The starting design is an 83-residue helical minibinder that lays its second helix, and the loop after its third, against a helix-turn-helix transcriptional regulator from Phascolarctobacterium succinatutens.

Target sequence: MRVTLEAARRNAGFSQKEAAKELNISRDSLRFYEQYKKSPRIDLAIKMAQLYRCTLGDIIFLKENIA

Starting binder sequence: MTKEEKKELIELFEEYERLYRAGPPGDKELLDTIAKLYFLAKKRKDDDPFAKELYEAMSDENPFVPEGKEMLAKIAKIVKKNR

The predicted pose of the binder on its target:
Amino acid sequence: MRVTLEAARRNAGFSQKEAAKELNISRDSLRFYEQYKKSPRIDLAIKMAQLYRCTLGDIIFLKENIA
Amino acid sequence: MTKEEKKELIELFEEYERLYRAGPPGDKELLDTIAKLYFLAKKRKDDDPFAKELYEAMSDENPFVPEGKEMLAKIAKIVKKNR
């Protein structure tokens, strides 16, 4: 079952501030990714999946893939 | 890169190509296949020039936008050169 990017972060127990720090990106950038206003490059997407203990395919990175 | 690693890489690339053509962008199986290919390259990037080139080609790309066709083309060229 696939989860939204925000849900993956919350399920892993991270605030936006904490996750942004671990990912070495701004909190604003993380917010834009979670709002689907932009999509990450593969390196960052992989870091998110690793941080959130998901496979890359478990996470929904595009708004149009939300059921 | 070992013979087994190259075989696995070629099989992963062929699966990536198939899934990309089937669509859509951001598909679960497509992303999981991309991740497997990425980690195979990352594993050997520091001691194998083929793996390093592949890893760099993937790291700067965004598979979620229409330009994802360019990532596929770039990887195909690298794979062909190193068969």
């Amino acid at each position: 079952m696939r989860v939204t990017l925000e849900a993956a972060r919350r399920n892993a127990g991270f605030s936006q501030k904490e996750a942004a720090k671990e990912l070495n990106i701004s909190r604003d950038s993380l917010r834009f990714y979670e709002q689907y206003k932009k999509s990450p490059r593969i390196d960052l997407a992989i870091k998110m999946a690793q941080l959130y203990r998901c496979t890359l395919g478990d996470i929904i990175f595009l708004k149009e893939n939300i059921a | 890169m070992t013979k087994e690693e190259k075989k696995e890489l070629i099989e992963l690339f062929e699966e990536y190509e198939r899934l990309y053509r089937a669509g859509p962008p951001g598909d679960k199986e497509l992303l999981d296949t991309i991740a497997k290919l990425y980690f195979l390259a990352k594993k050997r990037k520091d001691d194998d020039p083929f793996a390093k080139e592949l890893y760099e080609a993937m790291s700067d790309e965004n598979p979620f936008v229409p330009e994802g066709k360019e990532m596929l083309a770039k990887i195909a060229k690298i794979v062909k050169k190193n068969r």

Along helix 2, the binder's Leu31, Ile34, Ala35, Tyr38 and Phe39 cover a largely nonpolar target surface that includes Ile42, Ile46, Leu56 and Phe61. Near the start of that helix, the binder's Gly26, Lys28 and Asp32 make polar contacts, while its residues 60 to 64 run alongside the target's Ser39 to Ile42. All structures here are computer models, and every effect on binding is predicted from them, not measured.

Each variant is built on the template, meaning the best design so far, and compared with it. Edits are always to the binder.

We begin with tyrosine in place of Lys28. This helix 2 lysine packs against the target's Arg2 and Gly57 and forms a salt bridge with its Asp58. Following the edit, the target is predicted to be bound far worse than by the template. The variant cannot be placed on the target with confidence, so there are no new contacts to read. Losing the positive charge and adding a rigid ring could each contribute.

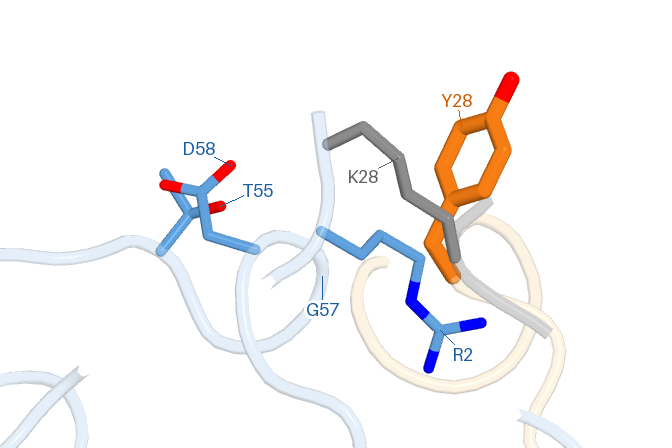
Tyrosine in place of Lys28 near the target's Arg2, Thr55, Gly57 and Asp58, with the old side chain gray, the new one orange and target residues blue. Each close-up shows one of several predicted models, with close polar atoms joined by dashes; the discussion ignores those that don't recur across predictions.

Next comes aspartate in place of Glu56, a helix 3 residue with no lasting contact to the target. With aspartate included, the binder is expected to track the template closely. The shorter acid makes no lasting contact either, which probably explains the indifference. Glu56 stays.

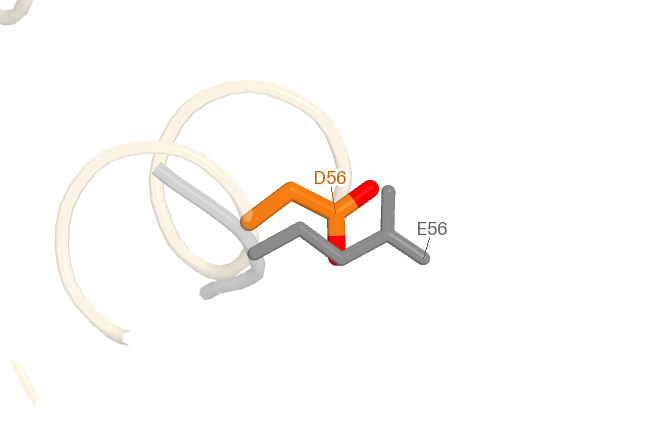
Aspartate in place of Glu56, with no target residue close enough to be drawn.

Also in helix 3, consider alanine in place of Ser59, which only grazes the target's Arg41, Ile42 and Asp43. With alanine, the modelled binder holds the target about as firmly. The new side chain brushes the same residues, suggesting that the serine hydroxyl contributes little. The template is unchanged.

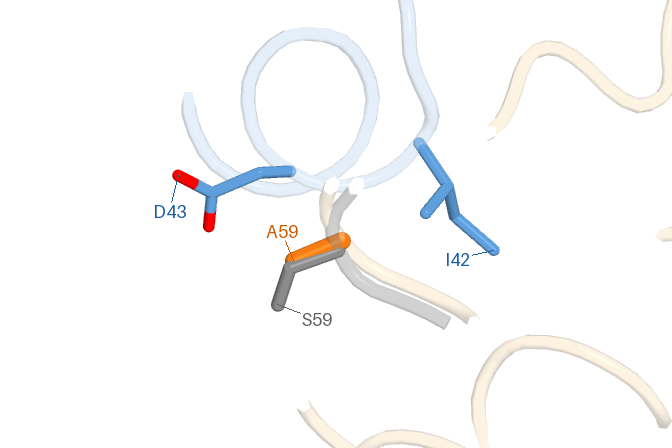
Alanine in place of Ser59, beside the target's Ile42 and Asp43.

The next edit is leucine in place of Val65, a loop residue just within reach of the target's Ser39. Predicted binding holds about level. Leucine touches Ser39 just as lightly, so the extra carbon apparently finds nothing to fill, and valine is retained.

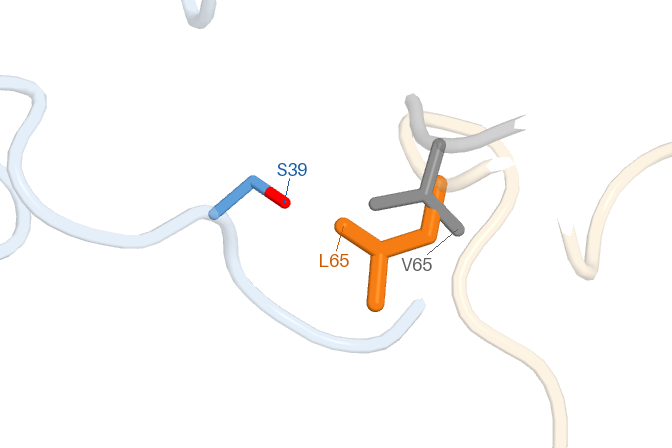
Leucine in place of Val65, near the target's Ser39.

Now take aspartate in place of Gly26, in the loop before helix 2, where the glycine backbone hydrogen-bonds to the target's Arg2. Predicted binding goes down sharply, and the edit is dropped. Yet the aspartate keeps that bond and adds a salt bridge to Arg2. It also hydrogen-bonds to the target's Asn65 and the backbone of Phe61 and Leu62, and packs against Leu62 and Asn65.

These contacts do not explain the loss. Glycine can adopt backbone angles and fit spaces that other residues cannot, and this loop may depend on that.

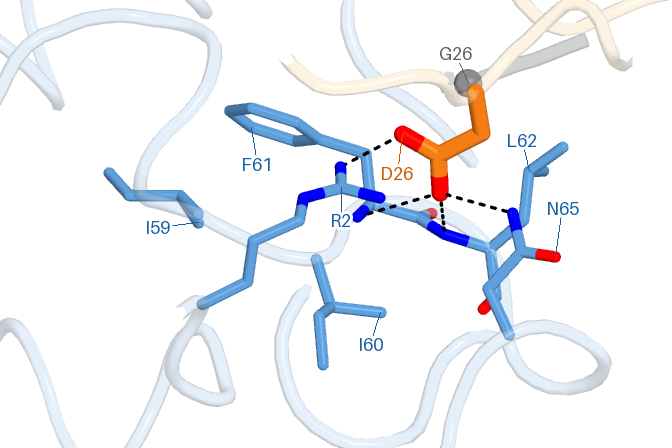
Aspartate in place of Gly26, with the target's Arg2, Ile59, Ile60, Phe61, Leu62 and Asn65.

In the loop after helix 3, we try glycine in place of Glu61, whose backbone hydrogen-bonds to the backbone of the target's Ile42. Following this edit, the target is predicted to be bound better, and the variant becomes the template. The backbone bond survives, while the binder's Phe64 loses its packing on the target's Pro40. No new contact accounts for the gain. Perhaps glycine lets the loop settle with less strain, or removes a charge that had no partner.

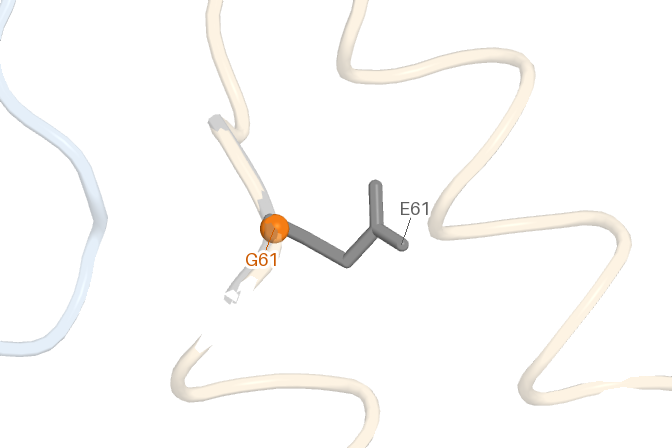
Glycine in place of Glu61, with no target residue near enough to appear.

On this Gly61 template, consider histidine in place of Tyr38. The helix 2 tyrosine here packs on the target's Ile42 and Ile46. With histidine included, the binder should roughly match the template in predicted binding. The smaller ring keeps Ile46 and hydrogen-bonds to the target's Asp43, but gives up Ile42, and the neighbouring Phe39 loses its packing on the target's Ile46 and Gln50. A polar gain may be offsetting lost packing. Tyrosine stays.

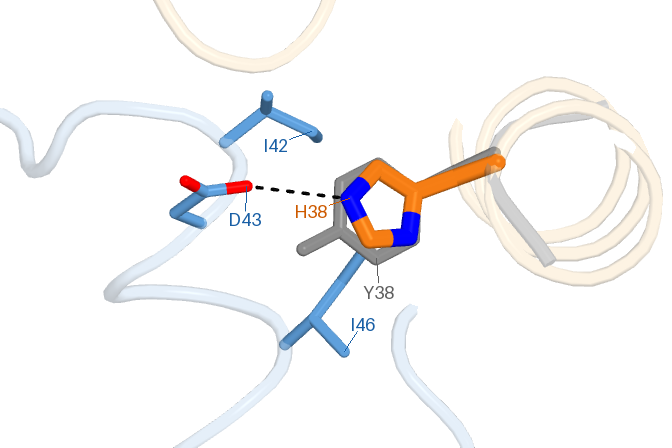
Histidine in place of Tyr38, with the target's Ile42, Asp43 and Ile46.

We return to position 28 with leucine in place of Lys28, the residue that lies against the target's Arg2 and Gly57 and pairs with Asp58. With leucine, the modelled binder holds the target far less firmly, so lysine is kept. Leucine preserves the packing, and the binder's Phe64 regains the target's Pro40, but the salt bridge is gone. Since uncharged tyrosine also fares badly, the likely requirement is a positive charge that can reach Asp58.

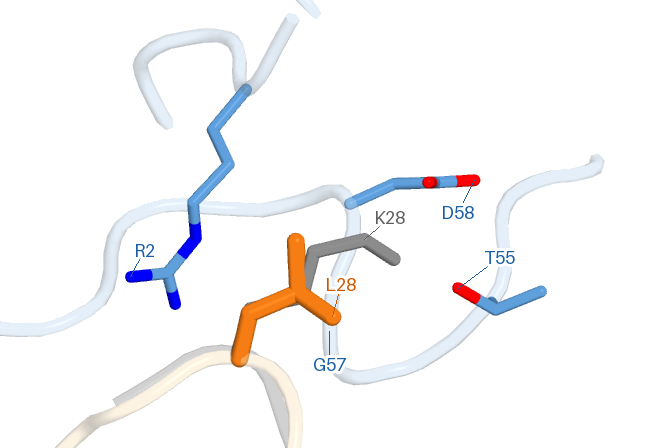
Leucine in place of Lys28, with the target's Arg2, Thr55, Gly57 and Asp58.

One helical turn along is leucine in place of Asp32. The aspartate hydrogen-bonds to the target's Thr55 and to the backbone of Gly57. Predicted binding worsens greatly, and the edit is discarded. Leucine merely rests against Gly57, having no way to make hydrogen bonds with its side chain.

Other binder residues are affected too: Lys28 loses its salt bridge to the target's Asp58, Leu31 loses Phe61, and Phe39 loses Gln50. Added packing of the binder's Pro25 and Phe64, on the target's Leu62 and Pro40 respectively, does not compensate. Asp32 probably helps hold helix 2 in register.

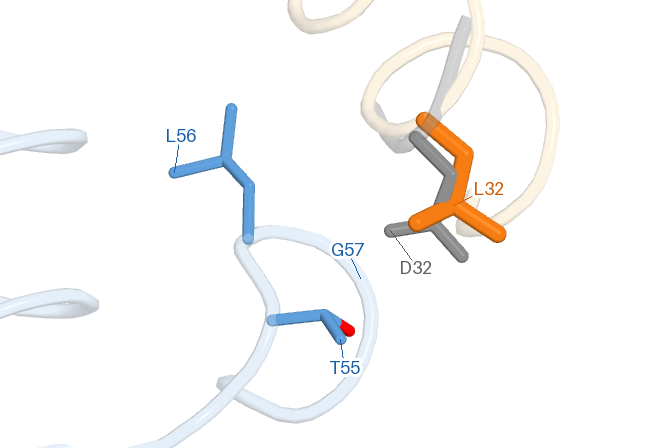
Leucine in place of Asp32, with the target's Thr55, Leu56 and Gly57.

Beside Gly61, we try serine in place of Asn62. In this template the asparagine hydrogen-bonds to the target's Ser39 and to the backbone of Ser39 and Pro40, and packs on Arg41. Predicted binding goes up, and Ser62 joins Gly61 in the template. Serine only skims the target's Pro40, Arg41 and Ile42, so the contacts alone would suggest the opposite result. One possibility is that the asparagine's bonds barely repay the cost of shedding water, and that a smaller residue suits the loop better.

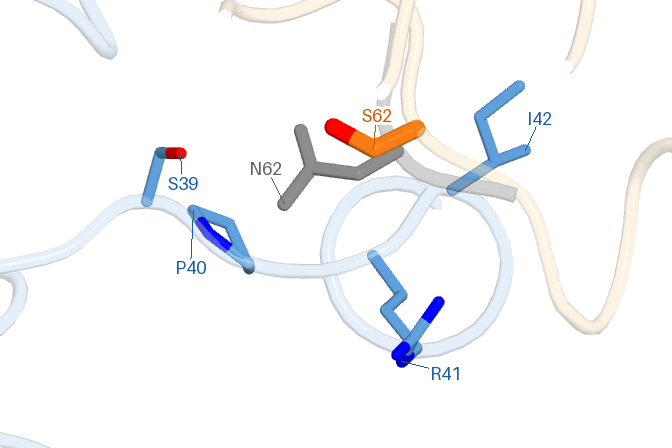
Serine in place of Asn62, alongside the target's Ser39, Pro40, Arg41 and Ile42.

Now consider phenylalanine in place of Tyr38. In the current template, the tyrosine packs on the target's Ile42 and Ile46 and hydrogen-bonds to Asp43. Following the edit, the target is predicted to be bound worse, so tyrosine remains. Phenylalanine packs against all these residues but lacks the hydroxyl, leaving a nonpolar ring beside a carboxylate. Histidine, which could bond to Asp43, held level on the earlier template, so this site seems to prefer a ring with a hydrogen-bond donor.

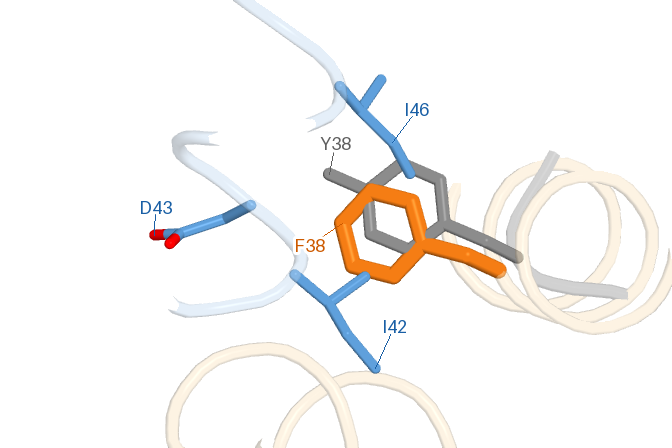
Phenylalanine in place of Tyr38, with the target's Ile42, Asp43 and Ile46.

Lysine in place of Asp27 reverses the charge of a loop residue that has only glancing contact with the target's Arg2 and Asn65. With lysine included, the binder is expected to perform much like the template. Its contacts are equally faint, although the binder's Pro25 picks up packing on the target's Leu62. The position is probably too loosely engaged for its charge to matter, and Asp27 stays.

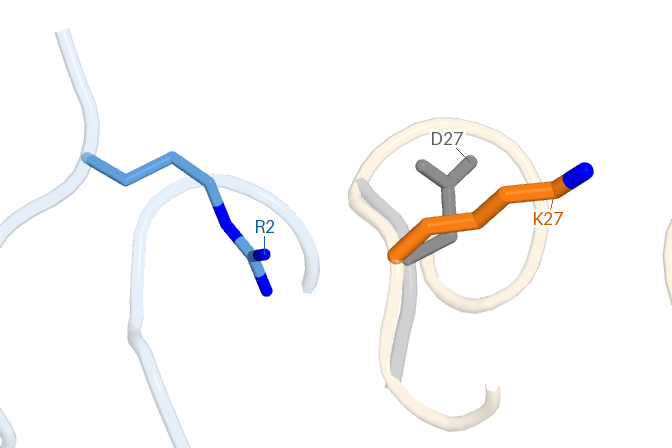
Lysine in place of Asp27, near the target's Arg2.

At the binder's N-terminus we have serine in place of Thr2, which makes no persistent contact with the target. With serine, the modelled grip is about as firm. The new residue also stays off the interface, where losing a methyl group should matter little. The edit is not carried forward.

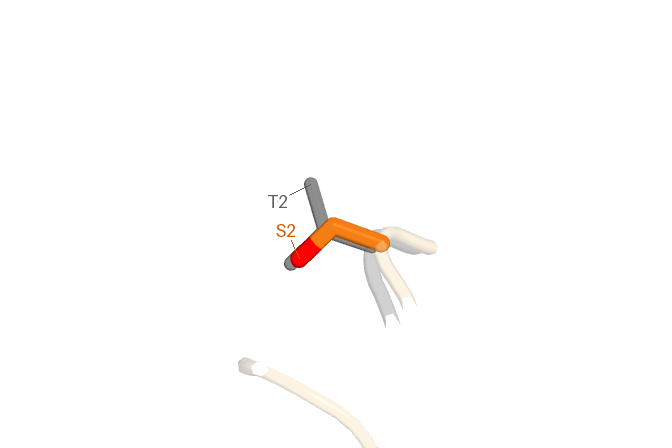
Serine in place of Thr2, with no target residue within drawing range.

Leucine in place of Asp32 now comes up on the template carrying Ser62, where the aspartate still bonds to the target's Thr55 and Gly57 backbone. Predicted binding worsens by a large margin, and aspartate is kept. Leucine again just packs on Gly57, and this time the binder's Leu31 loses its contact with that glycine. The salt bridge from the binder's Lys28 to the target's Asp58 disappears on both templates, which suggests that Asp32 supports it.

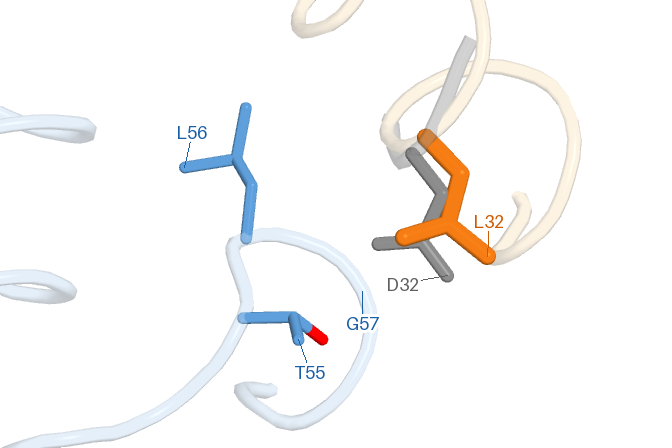
Leucine in place of Asp32, beside the target's Thr55, Leu56 and Gly57.

Next is methionine in place of Gly26, the loop residue whose backbone bonds to the target's Arg2. Predicted binding falls steeply, so glycine stays. Methionine keeps that bond, adds a backbone bond to the target's Asn65 and packs on Leu62. Meanwhile the binder's Phe64 trades the target's Leu62 for Pro40, and its Leu31 loses Phe61. An acidic and a nonpolar replacement both fare badly, so the likelier problem is having a side chain here at all.

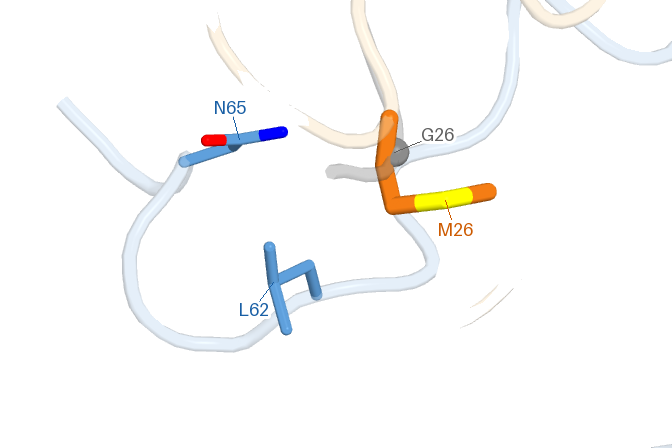
Methionine in place of Gly26, with the target's Leu62 and Asn65.

Within helix 2, take leucine in place of Ile34, which packs on the target's Ile42. Following this edit, the target is predicted to be bound about as well as by the template. Leucine makes the same contact, so nonpolar bulk seems to matter more than where the side chain branches. Isoleucine is retained.

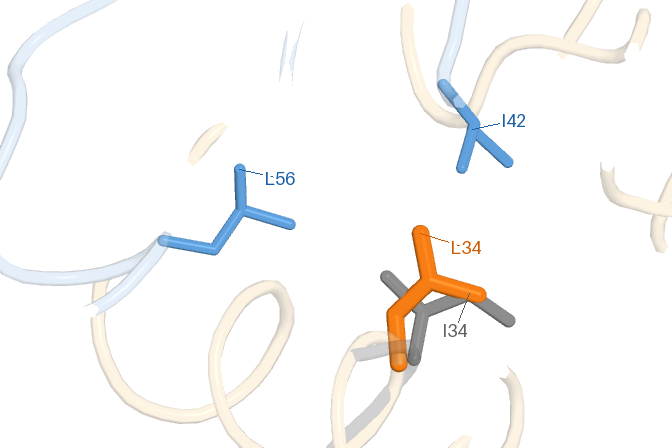
Leucine in place of Ile34, with the target's Ile42 and Leu56.

Consider methionine in place of Phe64, a loop residue that lies against the target's Ser39, Phe61 and Leu62. With methionine included, the binder is predicted to underperform the template, and phenylalanine stays. Methionine keeps Phe61 and Leu62 but misses Ser39. Elsewhere, the binder's Leu31 loses the target's Phe61, and its Tyr38 loses the hydrogen bond to Asp43. A broad, rigid ring probably steadies this part of the interface better than a flexible chain.

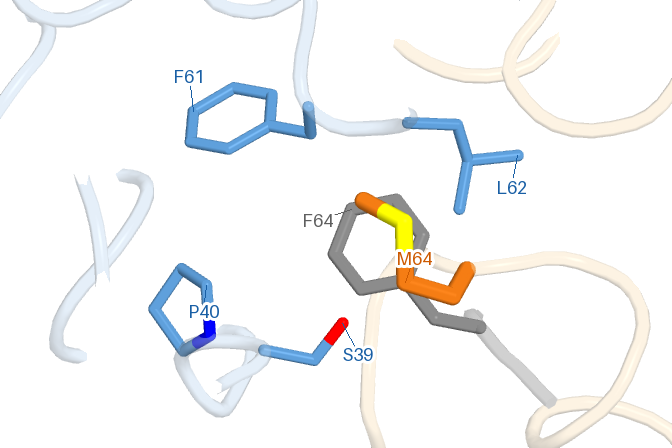
Methionine in place of Phe64, with the target's Ser39, Pro40, Phe61 and Leu62.

The best design overall carries glycine in place of Glu61 and serine in place of Asn62. It is predicted to bind better than the starting design, and its interface is modelled with confidence.

Final binder sequence: MTKEEKKELIELFEEYERLYRAGPPGDKELLDTIAKLYFLAKKRKDDDPFAKELYEAMSDGSPFVPEGKEMLAKIAKIVKKNR

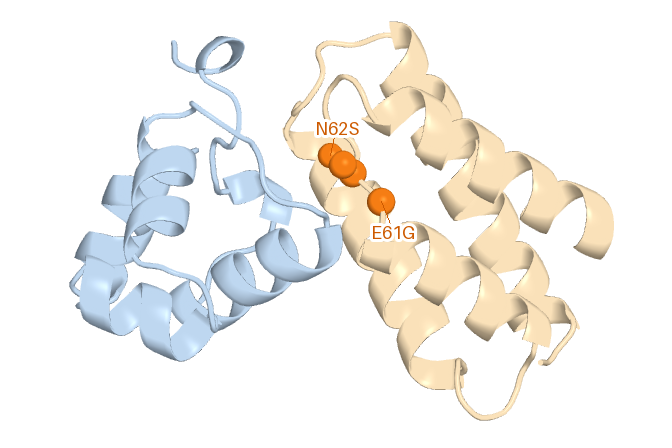
The whole final complex, with the target pale blue, the binder pale orange and the side chains that differ from the start shown as orange spheres.

For this target, the predictions favor a nonpolar helix face held by precise polar contacts. The binder's Lys28 supplies a positive charge for the target's Asp58, and its Asp32 supplies hydrogen-bond acceptors for Thr55 and the Gly57 backbone. Position 38 suits a ring that can donate a hydrogen bond to the target's Asp43, and position 34 accepts either isoleucine or leucine against Ile42. The binder's Leu31, Ala35, Phe39 and Pro63 add packing, though their preferences are untested.

In the binder's loops, the predictions favor glycine at 26, glycine and serine at 61 and 62, and an aromatic ring at 64 against the target's Phe61 and Leu62. The edits tried at binder positions 2, 27, 56, 59 and 65 make little difference. The changes to avoid, by these predictions, are an uncharged residue at 28, a nonpolar one at 32, removal of the donor at 38, a flexible chain for the ring at 64, and a side chain at 26, even one that appears to add contacts.